Minibinder variants against an archaeal HicA family toxin

The target was an archaeal HicA family toxin from a type II toxin-antitoxin system, possibly a single domain of the protein.

Target sequence: MMKLPVISGKEMAKFLAGLGFMQIGQRGSHVIFLKEIAGRRCKPVVPLHSELAPGTLLSIIKQAGMTRKEFMELYYKR

Starting minibinder, 77 residues: DIQELKEILRELKEDVEFGPDDSDKEFFRSMIDDVFNYVEEAEGASPRERRRLLRKARRIKRELVRIYREFKRRLRQ

Folding the sequences together gives this model.
């Protein structure tokens, strides 16, 4: 049984970088990433909180062009 | 209080839909949603955890308001 992880913004940022997302900016505590996937520009916004709210993590996953299932498979394979 | 914070966030969300260009709009939506997510988690939490989560929500909201006000000021330039 896989559960959505409780992770920091820094860990999420590192995970996205490992998937080929590039940091293109930062506004306050929020970092903006970019990756083009199948001709679509995905721009997840990652807050650098010590612990991401579950809804915020789900939003980042969606912004990154992934389903929850895809994220879980990639995250737990590491 | 939670309802007051939610009303402030809804008003900000409406203002963001009206003013910023697509790129900035996406960013401000993300910050607003981040605050909402902490507020929603607080609604289901114990009294102690609720206070902790609301402190986080209010801190992020203050940062959001500051950044958005600065953004709007620059647009008038």
């Amino acid at each position: 049984m896989m559960k959505l992880p409780v992770i920091s913004g820094k860990e999420m940022a590192k995970f996205l970088a490992g998937l080929g997302f590039m940091q293109i900016g930062q506004r306050g505590s929020h970092v903006i990433f970019l990756k083009e996937i199948a001709g679509r520009r995905c721009k997840p916004v990652v807050p650098l909180h010590s612990e991401l709210a579950p809804g915020t993590l789900l939003s980042i996953i969606k912004q990154a062009g992934m389903t929850r299932k895809e994220f879980m498979e990639l995250y737990y394979k590491r | 209080d939670i309802q007051e914070l939610k009303e402030i966030l809804r008003e900000l969300k409406e203002d963001v839909e009206f003013g910023p260009d697509d790129s900035d709009k996406e960013f401000f939506r993300s910050m607003i949603d981040d605050v909402f997510n902490y507020v929603e988690e607080a609604e289901g939490a114990s009294p102690r955890e609720r206070r902790r989560l609301l402190r986080k929500a209010r801190r992020i909201k203050r940062e959001l308001v500051r950044i958005y006000r600065e953004f709007k000021r620059r647009l008038r330039q």

The site on the target comprised strand residues Arg27, His30, Ile32, Val45 and Pro47, loop residues Gly28, Ser29, Lys43 and His49 through Ala53, and helical residues Pro54, Gly55, Thr56 and Gln63. The binder faced it with helices 2 and 3.

Every structure and binding outcome here came from prediction, not measurement. Each step edited the reference, meaning the best design so far, and was compared with it.

Step 1. D34Y replaced a helix 2 aspartate that hydrogen-bonded to target His30, His49 and Thr56 and rested against Pro47. Computed against the reference, the edit was strongly negative for binding and was dropped. The variant could not be placed reliably on the target. A bulky ring probably fitted this polar spot less well than the small carboxylate.

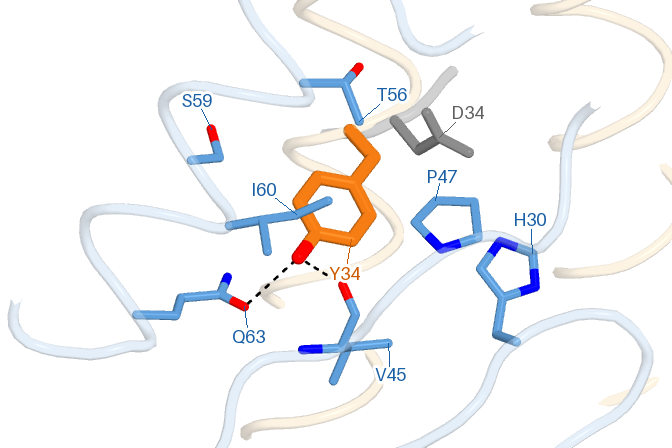
Binder edit D34Y near target His30, Pro47 and Thr56, with the old side chain gray, the new one orange and target residues blue. In every panel, a dashed line is a polar contact in that particular model; the text goes by what most predictions agree on, which may be fewer bonds.

Step 2. D24N and F27M changed helix 2, where Asp24 formed a salt bridge with target Arg27 and Phe27 lay against target Arg27, His30, Ile32 and Val45. Predicted affinity went down, and the reference stood. Asn24 made a hydrogen bond in place of the salt bridge, Met27 kept the ring's partners and added target Gln26, and binder Phe28 met target Arg27. Binder Arg74 also moved away from that like-charged arginine. The lost charge pair, the lost ring or both may have outweighed these gains.

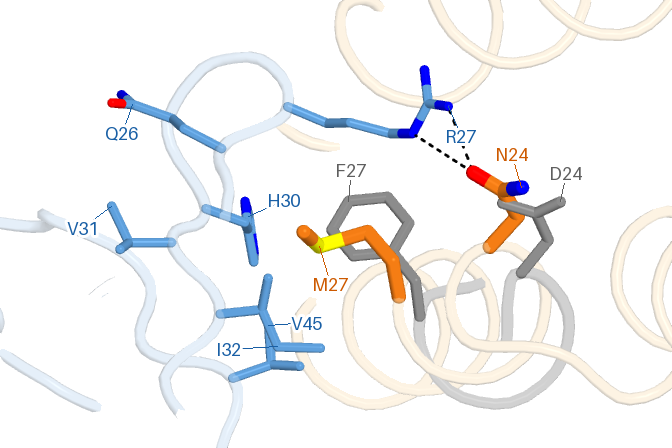
Binder edits D24N and F27M with target Gln26, Arg27, His30, Ile32 and Val45.

Step 3. M31N and E41V, both in helix 2, replaced a methionine that leaned on target His30 and a glutamate that grazed target Ala53 and Pro54. They left the design a far weaker predicted binder and were discarded. No dependable binding mode emerged. Shorter, polar asparagine may have failed to cover the histidine ring, though the two edits were not separated.

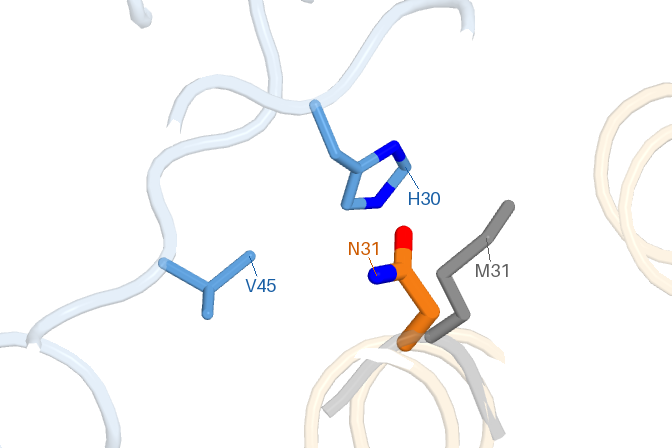
Binder edit M31N, overlaid on the earlier design's pose, with target His30 and Val45.

Step 4. I60A and F71Y changed helix 3, where Ile60 pressed against target His49 and Phe71 only brushed target Arg27. Computed against the reference, the pair was positive for binding, and both were carried forward. Ala60 and Tyr71 made only faint contact with those same partners, while binder Arg52 gained a salt bridge to target Glu51. Binder Asp34 lost its bond to target His30, binder Glu63 left target Gly28, and binder Arg74 drew away from target Arg27. The smaller alanine may have let the helix settle into better charge pairing, but this step alone could not assign credit.

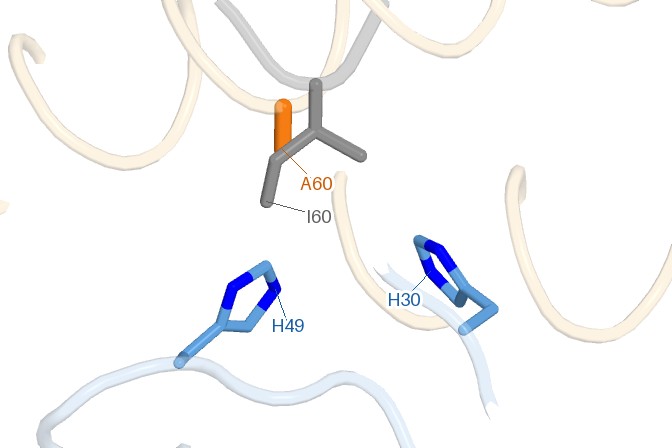
Binder edit I60A beside target His30 and His49.

Step 5. F27W and F28W enlarged neighbouring rings in helix 2. Phe27 had covered target Arg27, His30, Ile32 and Val45, whereas Phe28 scarcely reached target Arg27. Predicted affinity fell sharply, and neither edit was kept. The complex was too uncertain to show contacts, but one or both indoles may have been too large for this strand surface.

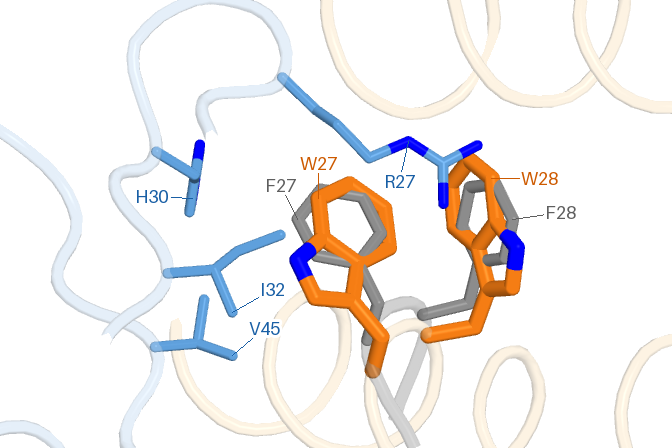
Binder edits F27W and F28W, laid onto the earlier design's pose, with target Arg27, His30, Ile32 and Val45.

Step 6. N37D put a charge on a helix 2 residue that sat against target Gly55 and hydrogen-bonded to Thr56. It left the design a much weaker binder in the model and was dropped. No trustworthy placement was found. Aspartate has nearly the shape of asparagine, so the likely cause was the added charge or the loss of the amide as a hydrogen-bond donor.

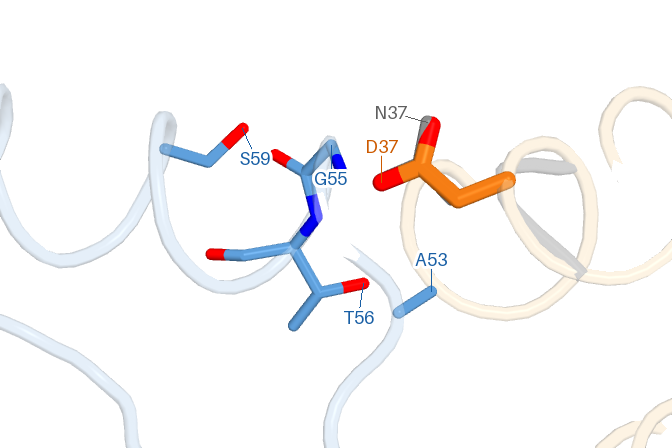
Binder edit N37D, overlaid on the earlier design's pose, with target Ala53, Gly55 and Thr56.

Step 7. F28L and E63R were made together. Phe28 in helix 2 skimmed target Arg27, and Glu63 in helix 3 lay against target Ser29, hydrogen-bonding to its backbone and side chain. The computed outcome was strongly negative for binding, so the reference was retained. The binder's position was unresolved. Arginine cannot accept hydrogen bonds as a carboxylate does, which suggested a cause, although F28L could have contributed.

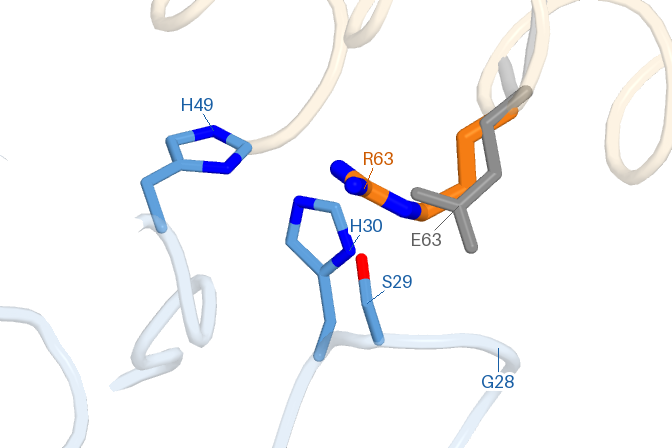
Binder edit E63R, set on the earlier design's pose, with target Gly28, Ser29 and His30.

Step 8. F27Y and Y38L altered aromatic residues of helix 2. Phe27 occupied the target's strand patch around Ile32 and Val45, while Tyr38 rested on target His49 and Ala53 and hydrogen-bonded to the Glu51 backbone. Predicted affinity dropped steeply, and the pair was set aside. No reliable contacts could be read. Leucine necessarily gave up the tyrosine's hydrogen bond, and the hydroxyl of Tyr27 may have been poorly accommodated.

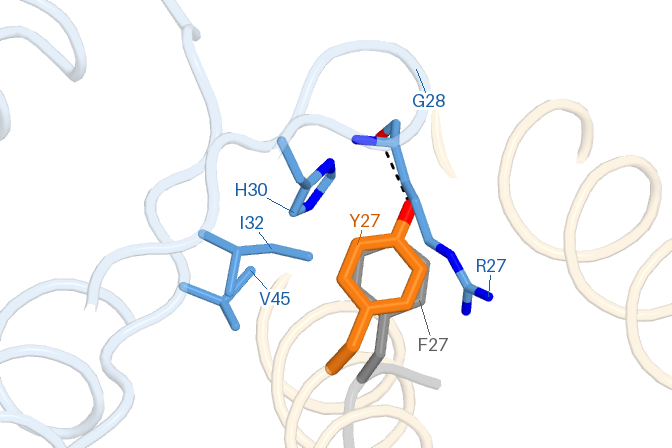
Binder edit F27Y with target Arg27, His30, Ile32 and Val45.

Step 9. A60I restored the starting isoleucine in helix 3, where alanine hardly reached target His49. This left the design a weaker predicted binder, so Ala60 stayed. Binder Ile60 again pressed on that histidine, and binder Asp34, Glu63 and Ile67 gained contacts with target His30, Gly28 and Arg27 respectively. However, the salt bridge from binder Arg52 to target Glu51 disappeared. With Tyr71 unchanged, this isolated a preference for alanine, plausibly because it permitted a charge pair worth more than the extra packing.

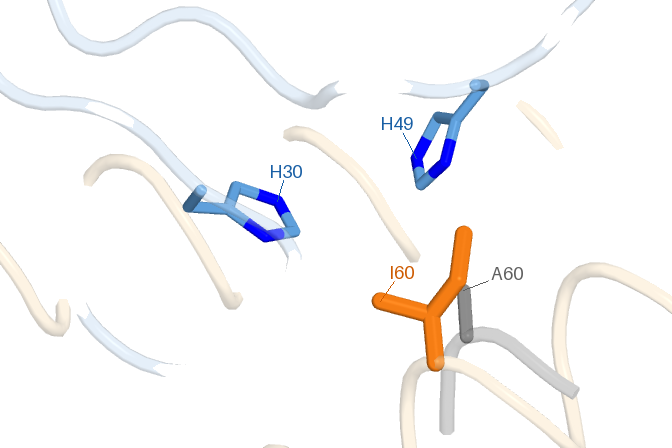
Binder edit A60I beside target His30 and His49.

Step 10. D24E and F27E lengthened the helix 2 acid paired with target Arg27 and replaced the ring lying across target Arg27, His30, Ile32 and Val45. Computed against the reference, they were strongly negative for binding and were not kept. The model gave no convincing arrangement. Burying a carboxylate against isoleucine and valine was probably costly even with an arginine nearby, and Glu24 may also have disturbed the salt bridge.

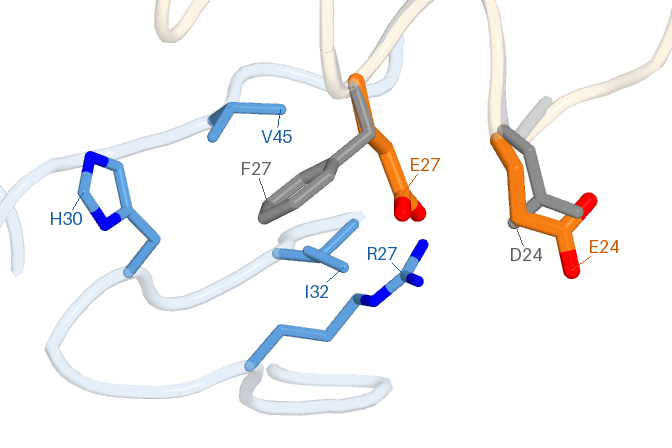
Binder edits D24E and F27E, overlaid on the earlier design's pose, with target Arg27, His30, Ile32 and Val45.

Step 11. S30E replaced a helix 2 serine that touched target Val45 and hydrogen-bonded to target Gln63. Predicted affinity went far down, and the serine was retained. The variant had no well-defined docking. A long, charged side chain probably lacked room or water beside the valine.

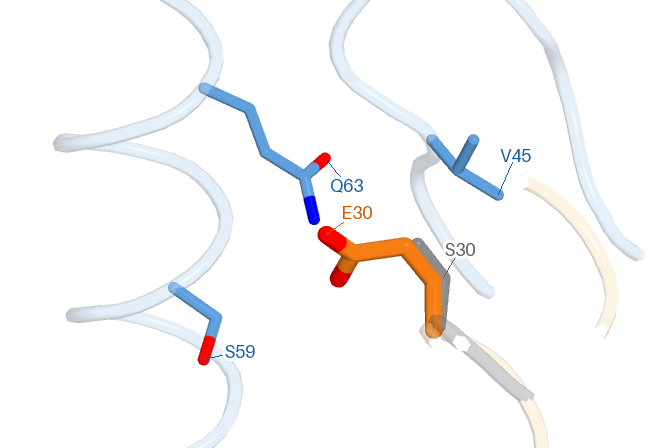
Binder edit S30E, laid onto the earlier design's pose, with target Val45, Ser59 and Gln63.

Step 12. E63K reversed the charge of the helix 3 glutamate that held the backbone and side chain of target Ser29. It left the design a far weaker predicted binder and was rejected. Its placement was uncertain. Lysine, like the arginine of step 7, donates hydrogen bonds, whereas this target loop appeared to need an acceptor.

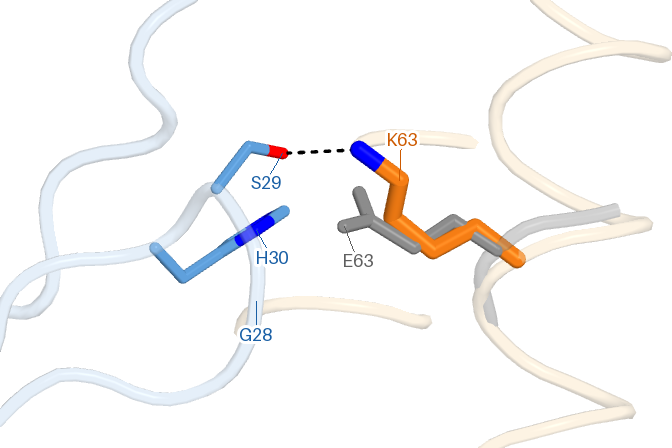
Binder edit E63K with target Gly28, Ser29 and His30.

Step 13. S23D and F27M changed helix 2, where Ser23 just reached target Lys43 and Phe27 covered target Arg27, His30, Ile32 and Val45. The computed outcome was positive for binding, and the variant became the reference. Asp23 still only grazed the lysine, and Met27 kept the ring's partners except target His30. Binder Ile67 met target Arg27, and binder Arg74 came close to that like charge. These contacts did not clearly explain the gain. Attraction between Asp23 and target Lys43 was plausible but was not tested alone.

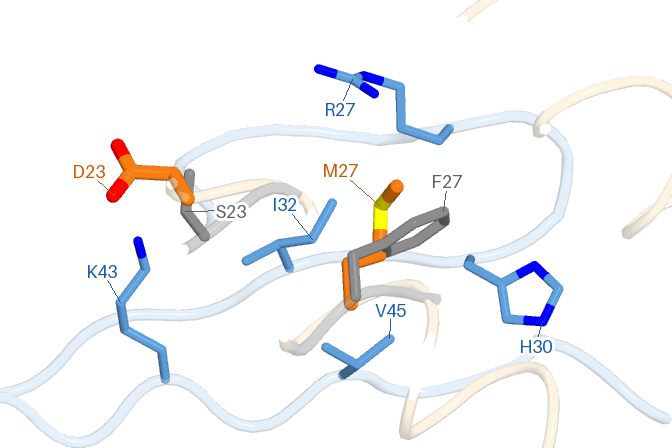
Binder edits S23D and F27M with target Arg27, Ile32, Lys43 and Val45.

Step 14. D34Y and A60N involved both helices. Asp34 lay against target Pro47 and Thr56 and hydrogen-bonded to His49 and Thr56, while Ala60 lightly touched target His49. Predicted affinity went down, and neither edit was kept. Unlike in step 1, Tyr34 found a defined position, against target His30, Val45, Pro47 and Thr56, with hydrogen bonds to the Val45 backbone and Gln63. Asn60 touched and hydrogen-bonded to target His49, but binder Arg52 lost target Glu51, as in step 9. The new contacts apparently did not repay the loss of that salt bridge and the aspartate's bonds.

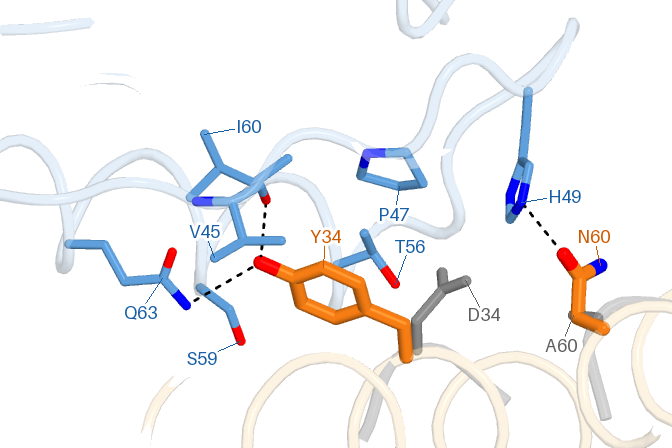
Binder edits D34Y and A60N with target Val45, Pro47, His49, Thr56 and Gln63.

Step 15. N37Q and R66F replaced the helix 2 asparagine at target Gly55 and Thr56 and a helix 3 arginine with no persistent target contact. They left the design a much weaker binder by prediction and were discarded. The bound geometry could not be established. Together with step 6, this suggested that position 37 needed an amide of just the asparagine's length, although an effect of Phe66 was not excluded.

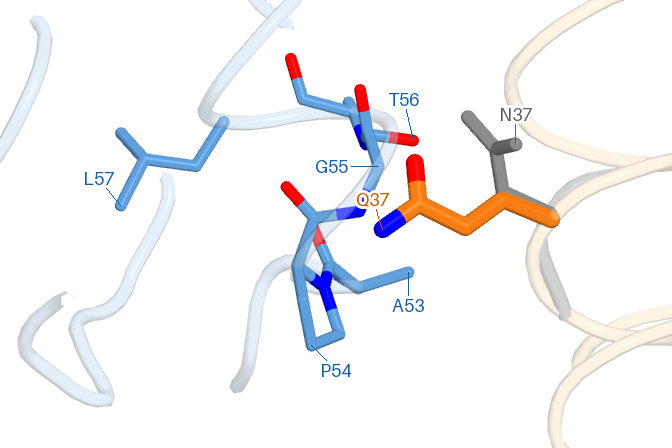
Binder edit N37Q, set on the earlier design's pose, with target Pro54, Gly55 and Thr56.

Step 16. E41L replaced the helix 2 glutamate at the fringe of target Ala53 and Pro54. Computed against the reference, it was positive for binding and was carried forward. Leu41 only brushed target Pro54, and binder Glu63 gained a hydrogen bond to target His30. A nonpolar side chain may have suited this nonpolar edge, though so light a contact explained little. Valine had been tried here only alongside M31N, so its own effect was unknown.

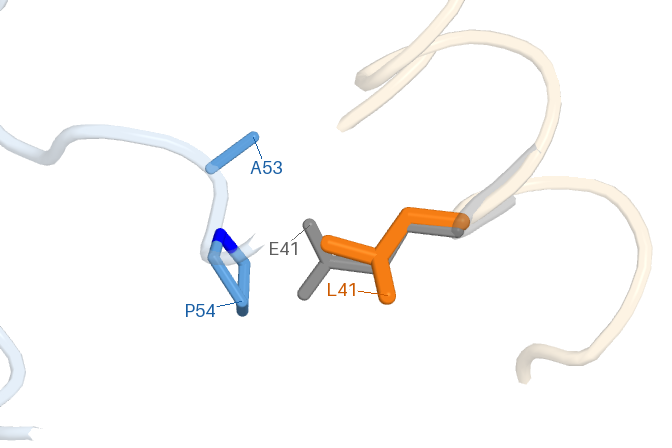
Binder edit E41L beside target Ala53 and Pro54.

Step 17. M27F returned the starting ring to helix 2, where methionine by then contacted target Arg27 and Ile32. Predicted affinity went up, and the variant became the reference. Phe27 reached target His30 and Val45 as well, and binder Phe28 settled against target Arg27 as binder Ile67 left it. Hydrogen bonds from binder Ser30 to target Gln63 and binder Glu63 to target His30 were lost. The flat ring probably filled the patch better than methionine, which agreed with step 2 and pointed indirectly to S23D as the helpful edit in step 13.

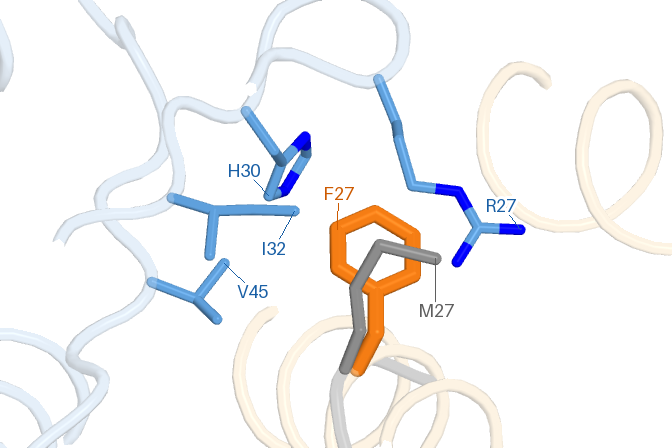
Binder edit M27F with target Arg27, His30, Ile32 and Val45.

Step 18. E63K was applied to the updated reference, in which Glu63 of helix 3 still touched and hydrogen-bonded to target Ser29. It left the design a far weaker predicted binder and was dropped. Again no credible complex formed in the model. The gains made elsewhere apparently could not compensate for a positive donor facing this loop.

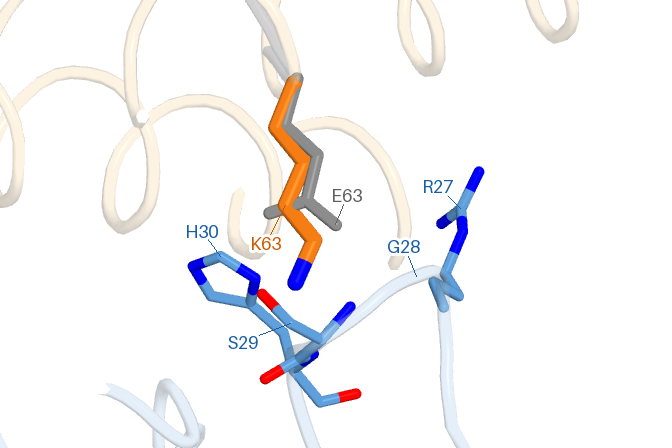
Binder edit E63K, overlaid on the earlier design's pose, with target Arg27, Gly28, Ser29 and His30.

The best design of the series was the variant from step 17. It differed from the start by S23D, E41L, I60A and F71Y and ranked far above it in predicted binding. Its interface was modelled with confidence and included a salt bridge from binder Asp23 to target Lys43.

Final sequence: DIQELKEILRELKEDVEFGPDDDDKEFFRSMIDDVFNYVELAEGASPRERRRLLRKARRAKRELVRIYREYKRRLRQ

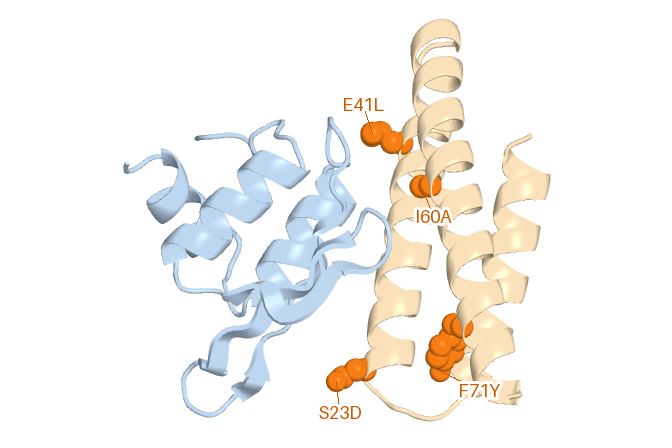
The whole final complex, with the target pale blue, the binder pale orange and the side chains that differ from the start as orange spheres.

The predictions favored an interface carried mainly by binder helix 2. Phenylalanine at position 27 covered target Arg27, His30, Ile32 and Val45, supported by a small serine at 30 and a nonpolar methionine at 31. Short polar side chains, Asp34 and Asn37, hydrogen-bonded to target Thr56, with Asp34 also holding target His49. Tyr38 supplied a ring for that histidine and a hydroxyl for the target Glu51 backbone. At the edges, the favored design had acids at 23 and 24 facing target Lys43 and Arg27, and leucine at 41. On helix 3, the predictions favored glutamate at 63 for target Ser29 and alanine at 60, which went with the salt bridge from binder Arg52 to target Glu51.

Single edits argued against tyrosine at binder position 34, acids at 30 or 37, isoleucine at 60 and lysine at 63. Paired edits argued, less directly, against larger or charged side chains at 27 and against replacing Asp24, Met31 or Tyr38. Added contacts alone did not ensure better predicted binding, particularly when they came at the cost of a salt bridge.